Client: Which surface of the target does this minibinder cover?

Consultant: A mostly helical patch on the transcription antitermination protein NusB from an Oscillospiraceae bacterium, where aromatic side chains lie beside charged ones. All structures and outcomes here are computed, not measured.

Client: The target sequence is: MAEKTITRREARELLLGLLFESEFRTDESYIEIYAASAEERLIPDDKYIKNAYYTIFEHKDKIDERIGKSANGWRADRLSKMSRSLLRLGAYEMMFESAIPFNVTINEVIELTKTYDDPKARTFINGVLNSMKSELEAEGVKKEERKK

The 86-residue starting binder, our first template, is: MSPADRQFDKLEESLKEEGASEEVIEAFRRARKNSDRFLVELIEGLSPERKEEAKKRVVERVEKVKSGASETMFFIQLLDEVGKVL

Computed backbone of the complex, before any changes:
């Protein structure tokens, strides 16, 4: 049966596409990229996708700094565009989405990594995101509990 | 028809030759129909040598696509392969 709305997993995949294509569109603002891509690829008007994409680029320095800290000295020129996009998605959810459990984010990003990135990137991305979880927990960040 | 459209025609033919399911072929056709102008412009901006390399990579990647591929998966994978020759 065709879906009438998109799932969060589908929304994450669409967000990844936007993040990844932004790596190639360096002369355009993220606002211009979002508007063009939403029109051209018929990206649903979904609050998660738009909010996440805008938040990532509005707070890009903060997000990239967290990634670098959690990667124990991460350097931009050592990450592929795909790995950087995956880590930005994960960092966004961990830092800004109070309702998404840390382990849900880690699991979903690893599934995307299996599909889109080099197999050896899984260990690296998993390590970075788990370090990020530990750091955020130590800083007092808590996720809302889900009810059964 | 753009030169990128000719590359997409070759990709579709490769899927048919590999025996891809109707579901996979339809997903590819929807991705073509909804292709971002950006991806087309990237391909057109390549030197002739890099354009041929991109074609080869894209054909090889599409031949490996699993049954049930989504339009979004095709976009991301195609962009990834084109990006490797930039």
């Amino acid at each position: 049966m065709a879906e009438k709305t998109i799932t969060r997993r589908e929304a994450r995949e669409l967000l990844l596409g936007l993040l990844f294509e932004s790596e190639f569109r360096t002369d355009e603002s993220y606002i211009e990229i979002y508007a063009a891509s939403a029109e051209e690829r018929l990206i649903p008007d979904d609050k998660y996708i738009k909010n996440a994409y805008y938040t990532i680029f509005e707070h890009k320095d903060k997000i990239d700094e967290r990634i670098g800290k959690s990667a124990n000295g991460w350097r931009a020129d050592r990450l592929s565009k795909m790995s950087r996009s995956l880590l930005r998605l994960g960092a966004y959810e961990m830092m800004f989405e109070s309702a998404i459990p840390f382990n849900v984010t880690i699991n979903e990003v690893i599934e995307l990594t299996k599909t889109y990135d080099d197999p050896k990137a899984r260990t690296f991305i998993n390590g970075v995101l788990n370090s990020m979880k530990s750091e955020l927990e130590a800083e007092g960040v808590k996720k809302e509990e889900r009810k059964k | 028809m753009s030169p990128a459209d000719r590359q997409f025609d070759k990709l579709e033919e490769s899927l048919k030759e590999e025996g891809a399911s109707e579901e996979v072929i339809e997903a590819f056709r929807r991705a073509r129909k909804n292709s971002d102008r950006f991806l087309v412009e990237l391909i057109e901006g390549l030197s002739p040598e890099r354009k041929e390399e991109a074609k080869k990579r894209v054909v090889e990647r599409v031949e490996k696509v699993k049954s049930g591929a989504s339009e979004t998966m095709f976009f991301i994978q195609l962009l990834d392969e084109v990006g490797k020759v930039l």

Binder F38 in helix 3 touches target E21, F24 and R25, L79 in helix 5 touches target F20, E21 and F24, and loop residue L86 touches target F24. Does F38N/L79K/L86F undermine what the template does well?

Consultant: Yes, severely, in the prediction. No reliable bound arrangement emerges. Losing hydrophobic cover over target F24 may explain it, though no mutation is isolated.

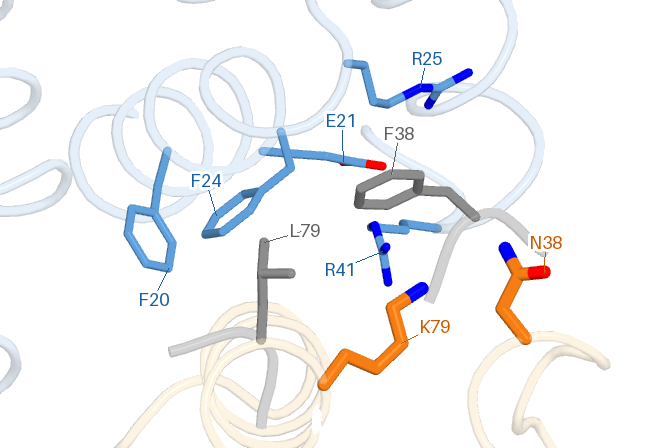
L79K and F38N near target F20, E21, F24 and R25, with old side chains gray, new ones orange and target residues blue. Here and below, any dashes link polar atoms that lie close in one sampled model; the discussion ignores those that don't recur across predictions.

Client: Binder M73 in helix 5 rests against target T115 and Y116. Does M73I reduce affinity?

Consultant: Yes, predicted affinity falls, and the docking becomes uncertain. Branched isoleucine may fit less readily than flexible methionine.

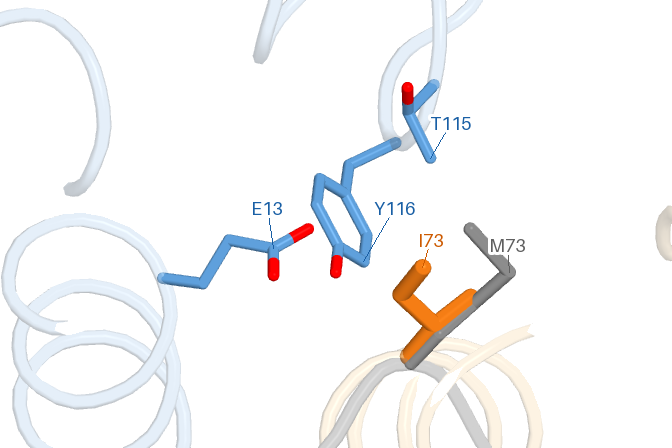
M73I near target E13, T115 and Y116.

Client: Binder F75, also in helix 5, lies against target E21 and R41. Would F75N hurt binding?

Consultant: Yes, it's predicted to hurt badly. No convincing complex forms, perhaps because a small amide cannot replace the ring's broad surface.

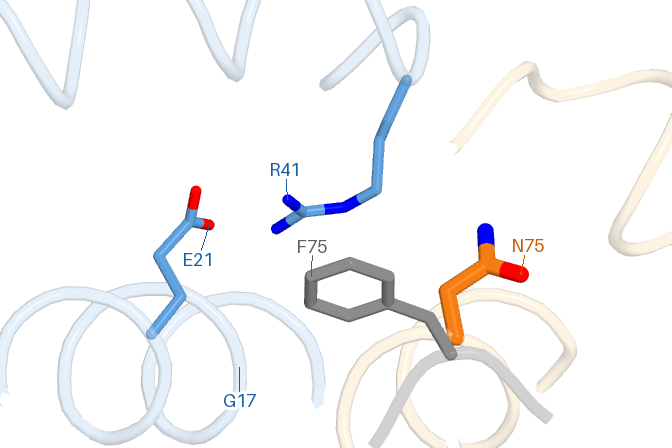
F75N overlaid on the template's pose, near target G17, E21 and R41.

Client: Does F75H, beside the same target pair, undermine the template?

Consultant: No, it's predicted to keep pace, and the template stays. Histidine hydrogen-bonds to target E21 and R41 and still leans on the arginine, which may offset its smaller ring.

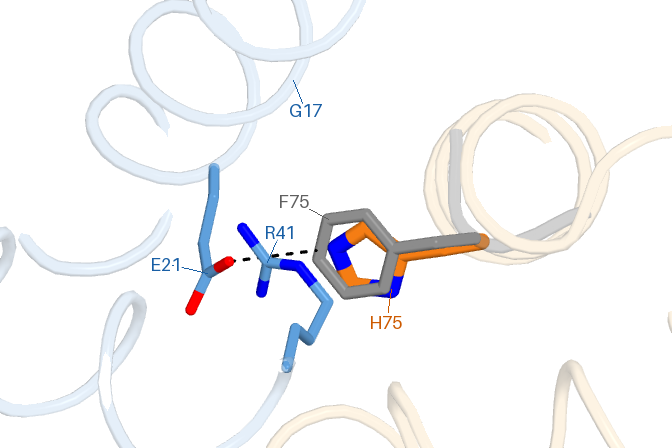
F75H near target G17, E21 and R41.

Client: Binder D80 in helix 5 touches target F20. Does D80L reduce affinity?

Consultant: Yes, modelled affinity drops, with no dependable pose. Leucine might seem a natural partner for phenylalanine, and the contacts don't explain the loss.

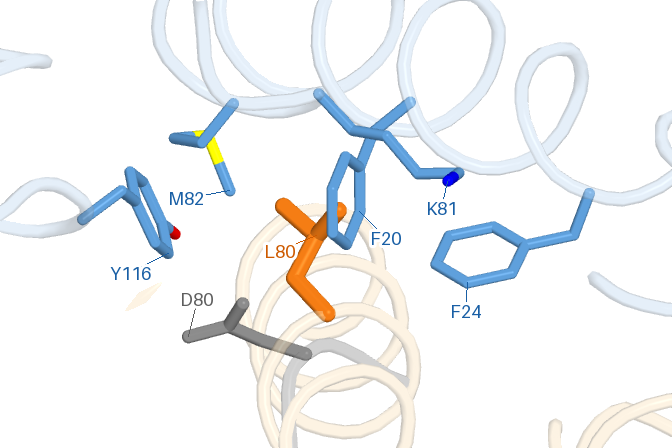
D80L overlaid on the template's pose, near target F20, F24 and M82.

Client: Binder loop residue D36 forms salt bridges with target R25 and R41 and a hydrogen bond to target S37, close to the target's acidic E21 and E40. Would D36N hurt?

Consultant: No, it's predicted to help, and this mutant becomes the template. Asparagine hydrogen-bonds to target E21 and S37, while binder N34 gains contact with target L42. Relieving charge repulsion probably outweighs losing the salt bridges.

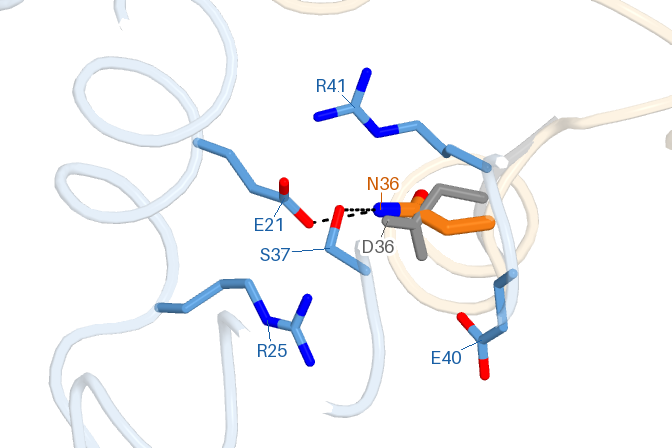
D36N near target E21, R25, S37, E40 and R41.

Client: Binder A31 in helix 2 has no lasting target contact, loop residue N34 touches target R41 and L42, and T72 in helix 5 touches target E13 and L14. Does A31F/N34H/T72N undermine the template?

Consultant: No, it's predicted to build on it, so all three carry forward. Binder N72 hydrogen-bonds to target R41 and the target E13 backbone, binder H34 touches target L42, and binder F31 finds no steady partner. The new bonds may drive the gain, but the credit can't be separated.

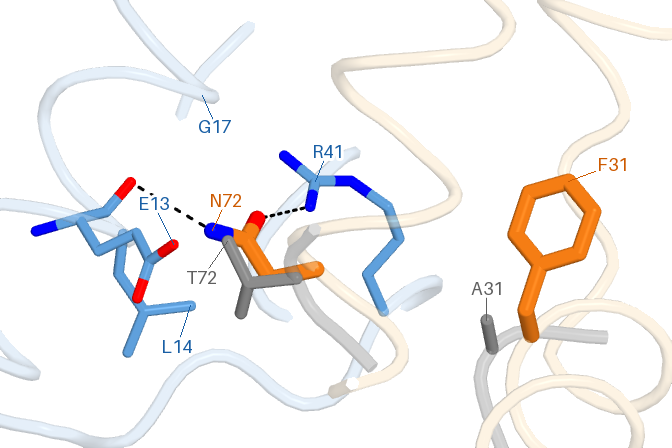
T72N and A31F, with target E13, L14, G17 and R41.

Client: Binder N36 now only grazes target R41, while L79 covers target F20, E21 and F24. Does N36W/L79K reduce affinity?

Consultant: Yes, predicted affinity falls sharply, and no credible pose remains. Both mutants containing L79K fare badly, suggesting that charge suits this aromatic patch poorly, though bulky tryptophan could contribute.

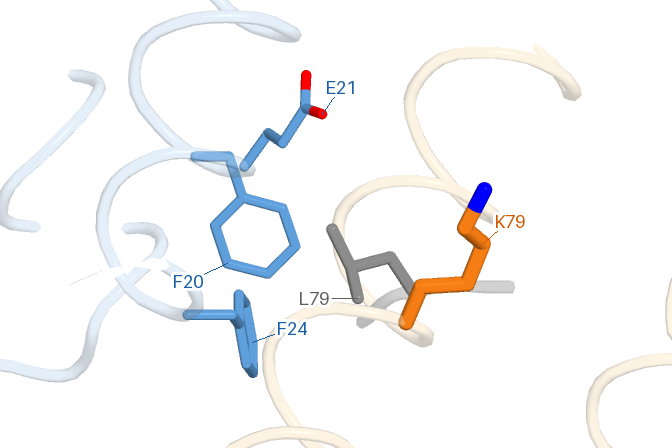
L79K overlaid on the template's pose, near target F20, E21 and F24.

Client: Binder R61 in helix 4 just brushes target Y116. Would R61E hurt?

Consultant: Yes, it's predicted to hurt greatly, leaving the binder's placement unresolved. So slight a contact doesn't explain that; reversing the charge might disturb the binder itself.

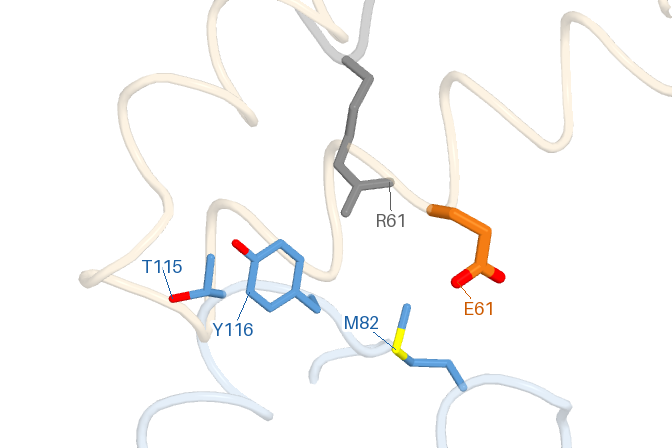
R61E overlaid on the template's pose, near target M82, T115 and Y116.

Client: Binder I76 in helix 5 nestles against target G17 and Y116. Does I76Y undermine the template?

Consultant: Yes, the predicted loss is large, with no trustworthy docking. Glycine lets a partner helix approach closely, so tyrosine is probably too big here.

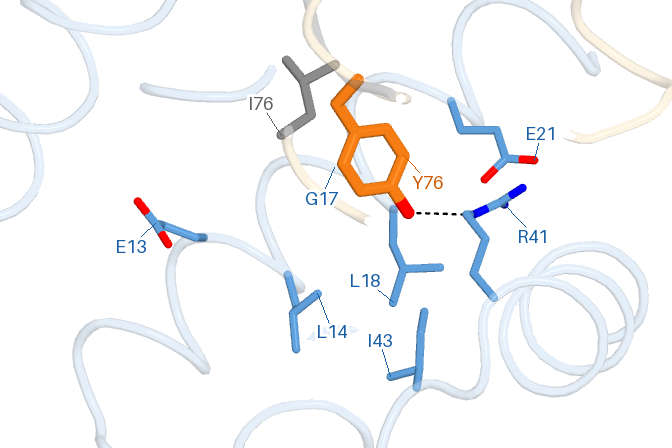
I76Y near target L14, G17, L18 and E21.

Client: Binder R37 in helix 3 forms a salt bridge with target E40, M73 touches target Y116, and I76 touches target G17 and Y116. Does R37E/M73W/I76K reduce affinity?

Consultant: Yes, computed affinity drops steeply, and no clear pose emerges. Facing acid with acid, adding bulk and burying a lysine could each be responsible.

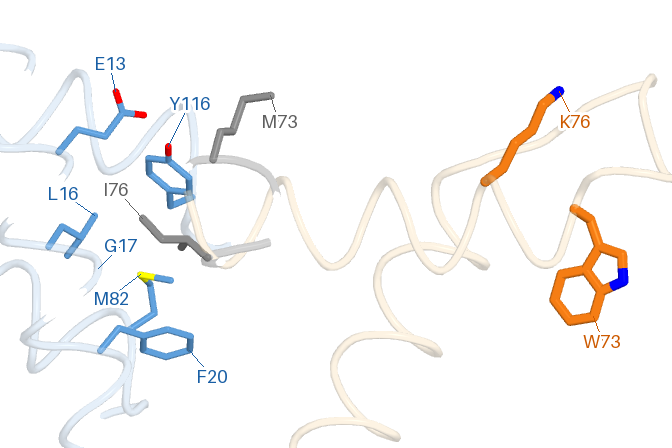
I76K and M73W overlaid on the template's pose, near target L16, G17 and Y116.

Client: Binder F75 still lies against target E21 and R41. Would F75Y hurt?

Consultant: No, it's expected to help, and it joins the template. Tyrosine keeps both contacts and adds a hydrogen bond to target E21. Taken with asparagine and histidine, this suggests that a ring matters most and a polar tip adds to it.

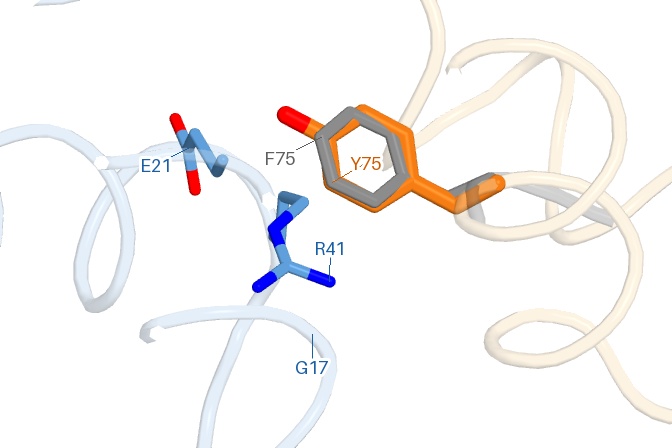
F75Y near target G17, E21 and R41.

Client: In helix 5, binder I76 now touches target L16, G17 and Y116, and G83 skims target F24. Does I76L/G83S undermine the template?

Consultant: Yes, heavily, in the prediction. The binder shifts, its L76 meeting target G17, F20, E21 and R41, while its S83 still hardly reaches the target. Binder Q77 loses its bond to the target T115 backbone. Isoleucine's shape may set the alignment, though the serine could also matter.

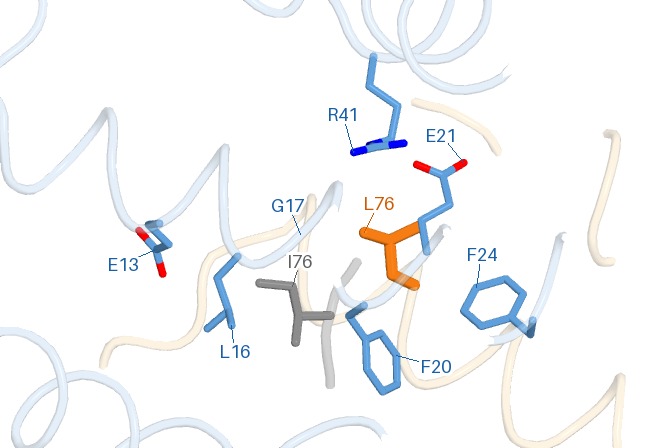
I76L near target L16, G17, F20, E21 and R41.

Client: Binder E71 in helix 5 makes only glancing contact with target R41. Does E71Q reduce affinity?

Consultant: Yes, predicted affinity is much lower. Glutamine has no steady target partner. Longer-range attraction to the arginine may be lost, but the contacts don't account for so large an effect.

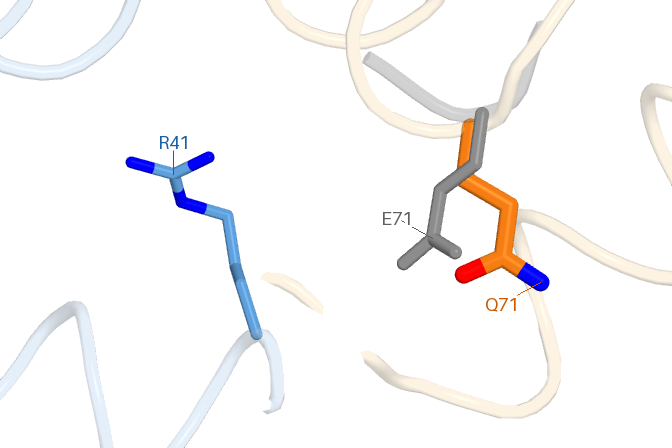
E71Q near target R41.

Client: Binder R37 rests on target E40, while Q77 in helix 5 bonds to the target T115 backbone and touches target Y116. Would R37V/Q77N hurt?

Consultant: Yes, it's predicted to hurt a lot. Valine still meets target E40, but the shorter asparagine loses the bond and scarcely reaches target Y116. Lost reach, lost positive charge or both may be responsible.

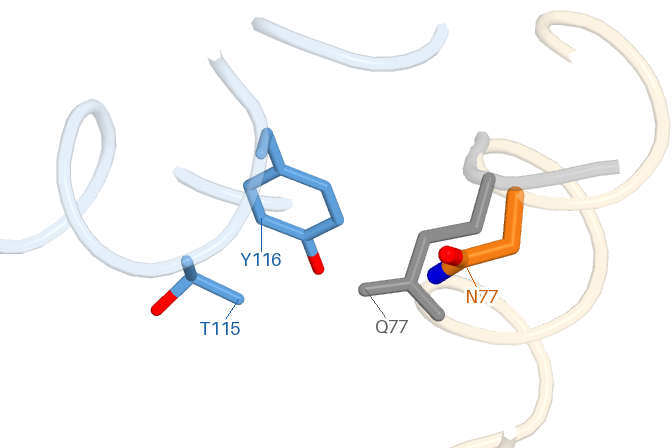
Q77N near target T115 and Y116.

Client: Binder N72 bonds to the target's E13 backbone and R41, and touches its L14. Does N72D undermine the template?

Consultant: Yes, the predicted setback is large. Aspartate forms a salt bridge with target R41 but loses the backbone bond, probably because it cannot donate a hydrogen to a carbonyl. Binder I76 also loses touch with target L16.

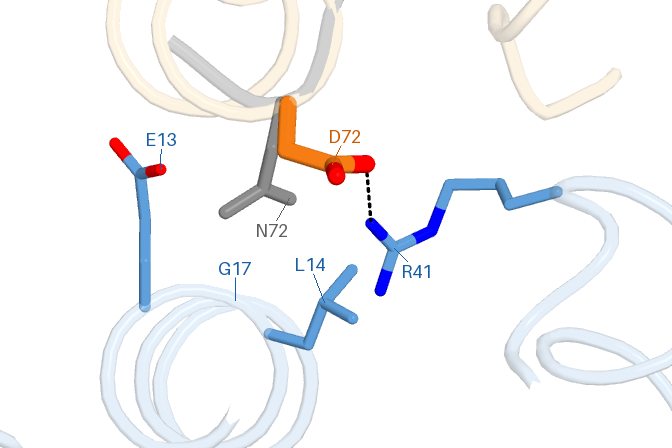
N72D near target E13, L14 and R41.

Client: Binder H34 touches target L42, and Q77 still engages target T115 and Y116. Does H34N/Q77L reduce affinity?

Consultant: No, it raises predicted affinity, and both mutations are kept. Restored binder N34 bonds to the target R41 backbone, and binder L77 lies against target Y116. Binder S35 and R61 gain bonds to the backbones of target E40 and Y116, respectively, while binder L86 leaves target F24. A better-seated loop or leucine's hydrophobic contact could explain the gain.

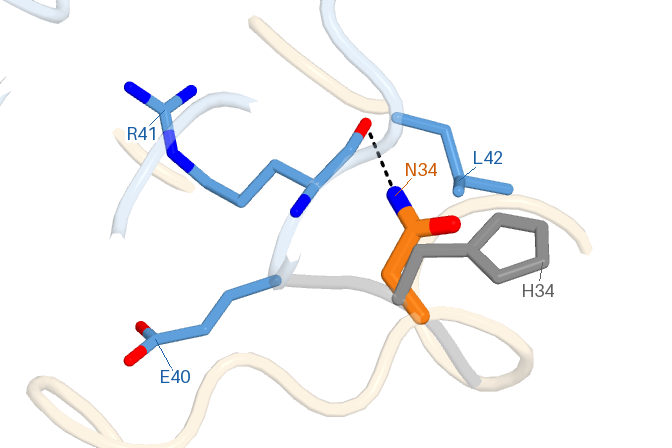
H34N near target E40, R41 and L42.

Client: Binder loop residue S67 has no persistent target contact. Would S67G hurt?

Consultant: No, no real effect is predicted, and the template stays. Glycine finds no partner either, which probably explains why.

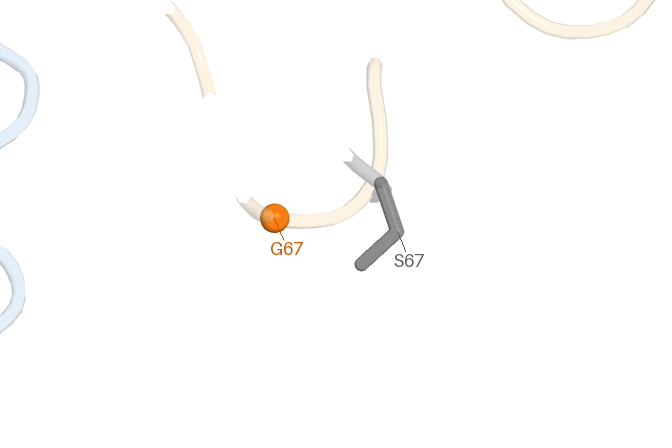
S67G, with no target residue close enough to draw.

Client: Which design is best overall?

Consultant: The one carrying A31F/D36N/T72N/F75Y/Q77L. It is predicted to bind far better than the start, with a confidently modelled interface: MSPADRQFDKLEESLKEEGASEEVIEAFRRFRKNSNRFLVELIEGLSPERKEEAKKRVVERVEKVKSGASENMFYILLLDEVGKVL

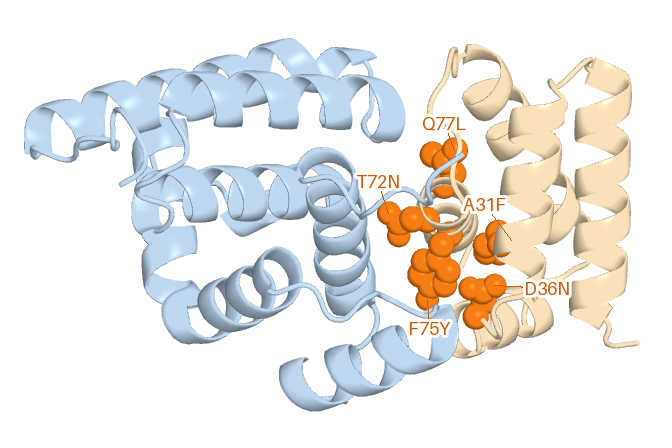
The final complex, target pale blue and binder pale orange, with side chains that differ from the start as orange spheres.

Client: What does this target want from a binder?

Consultant: The predictions favor an interface carried by binder helix 5: a hydrogen-bond donor at 72 for the target E13 backbone, tyrosine at 75 for target E21 and R41, and isoleucine at 76 over target G17. They favor hydrophobic methionine at 73 and leucine at 77 against target Y116, with leucine at 79 and phenylalanine at 38 around target F24, though several of these preferences rest on combined mutations. The binder loop at 34 to 36 does well with neutral polar residues near target E40 and R41.

They disfavor acids at binder 36 and 72, losing the ring at 75, bulk at 76, and probably lysine at 76 or 79. They also favor keeping binder R61, E71 and D80, whose modest contacts understate their apparent importance.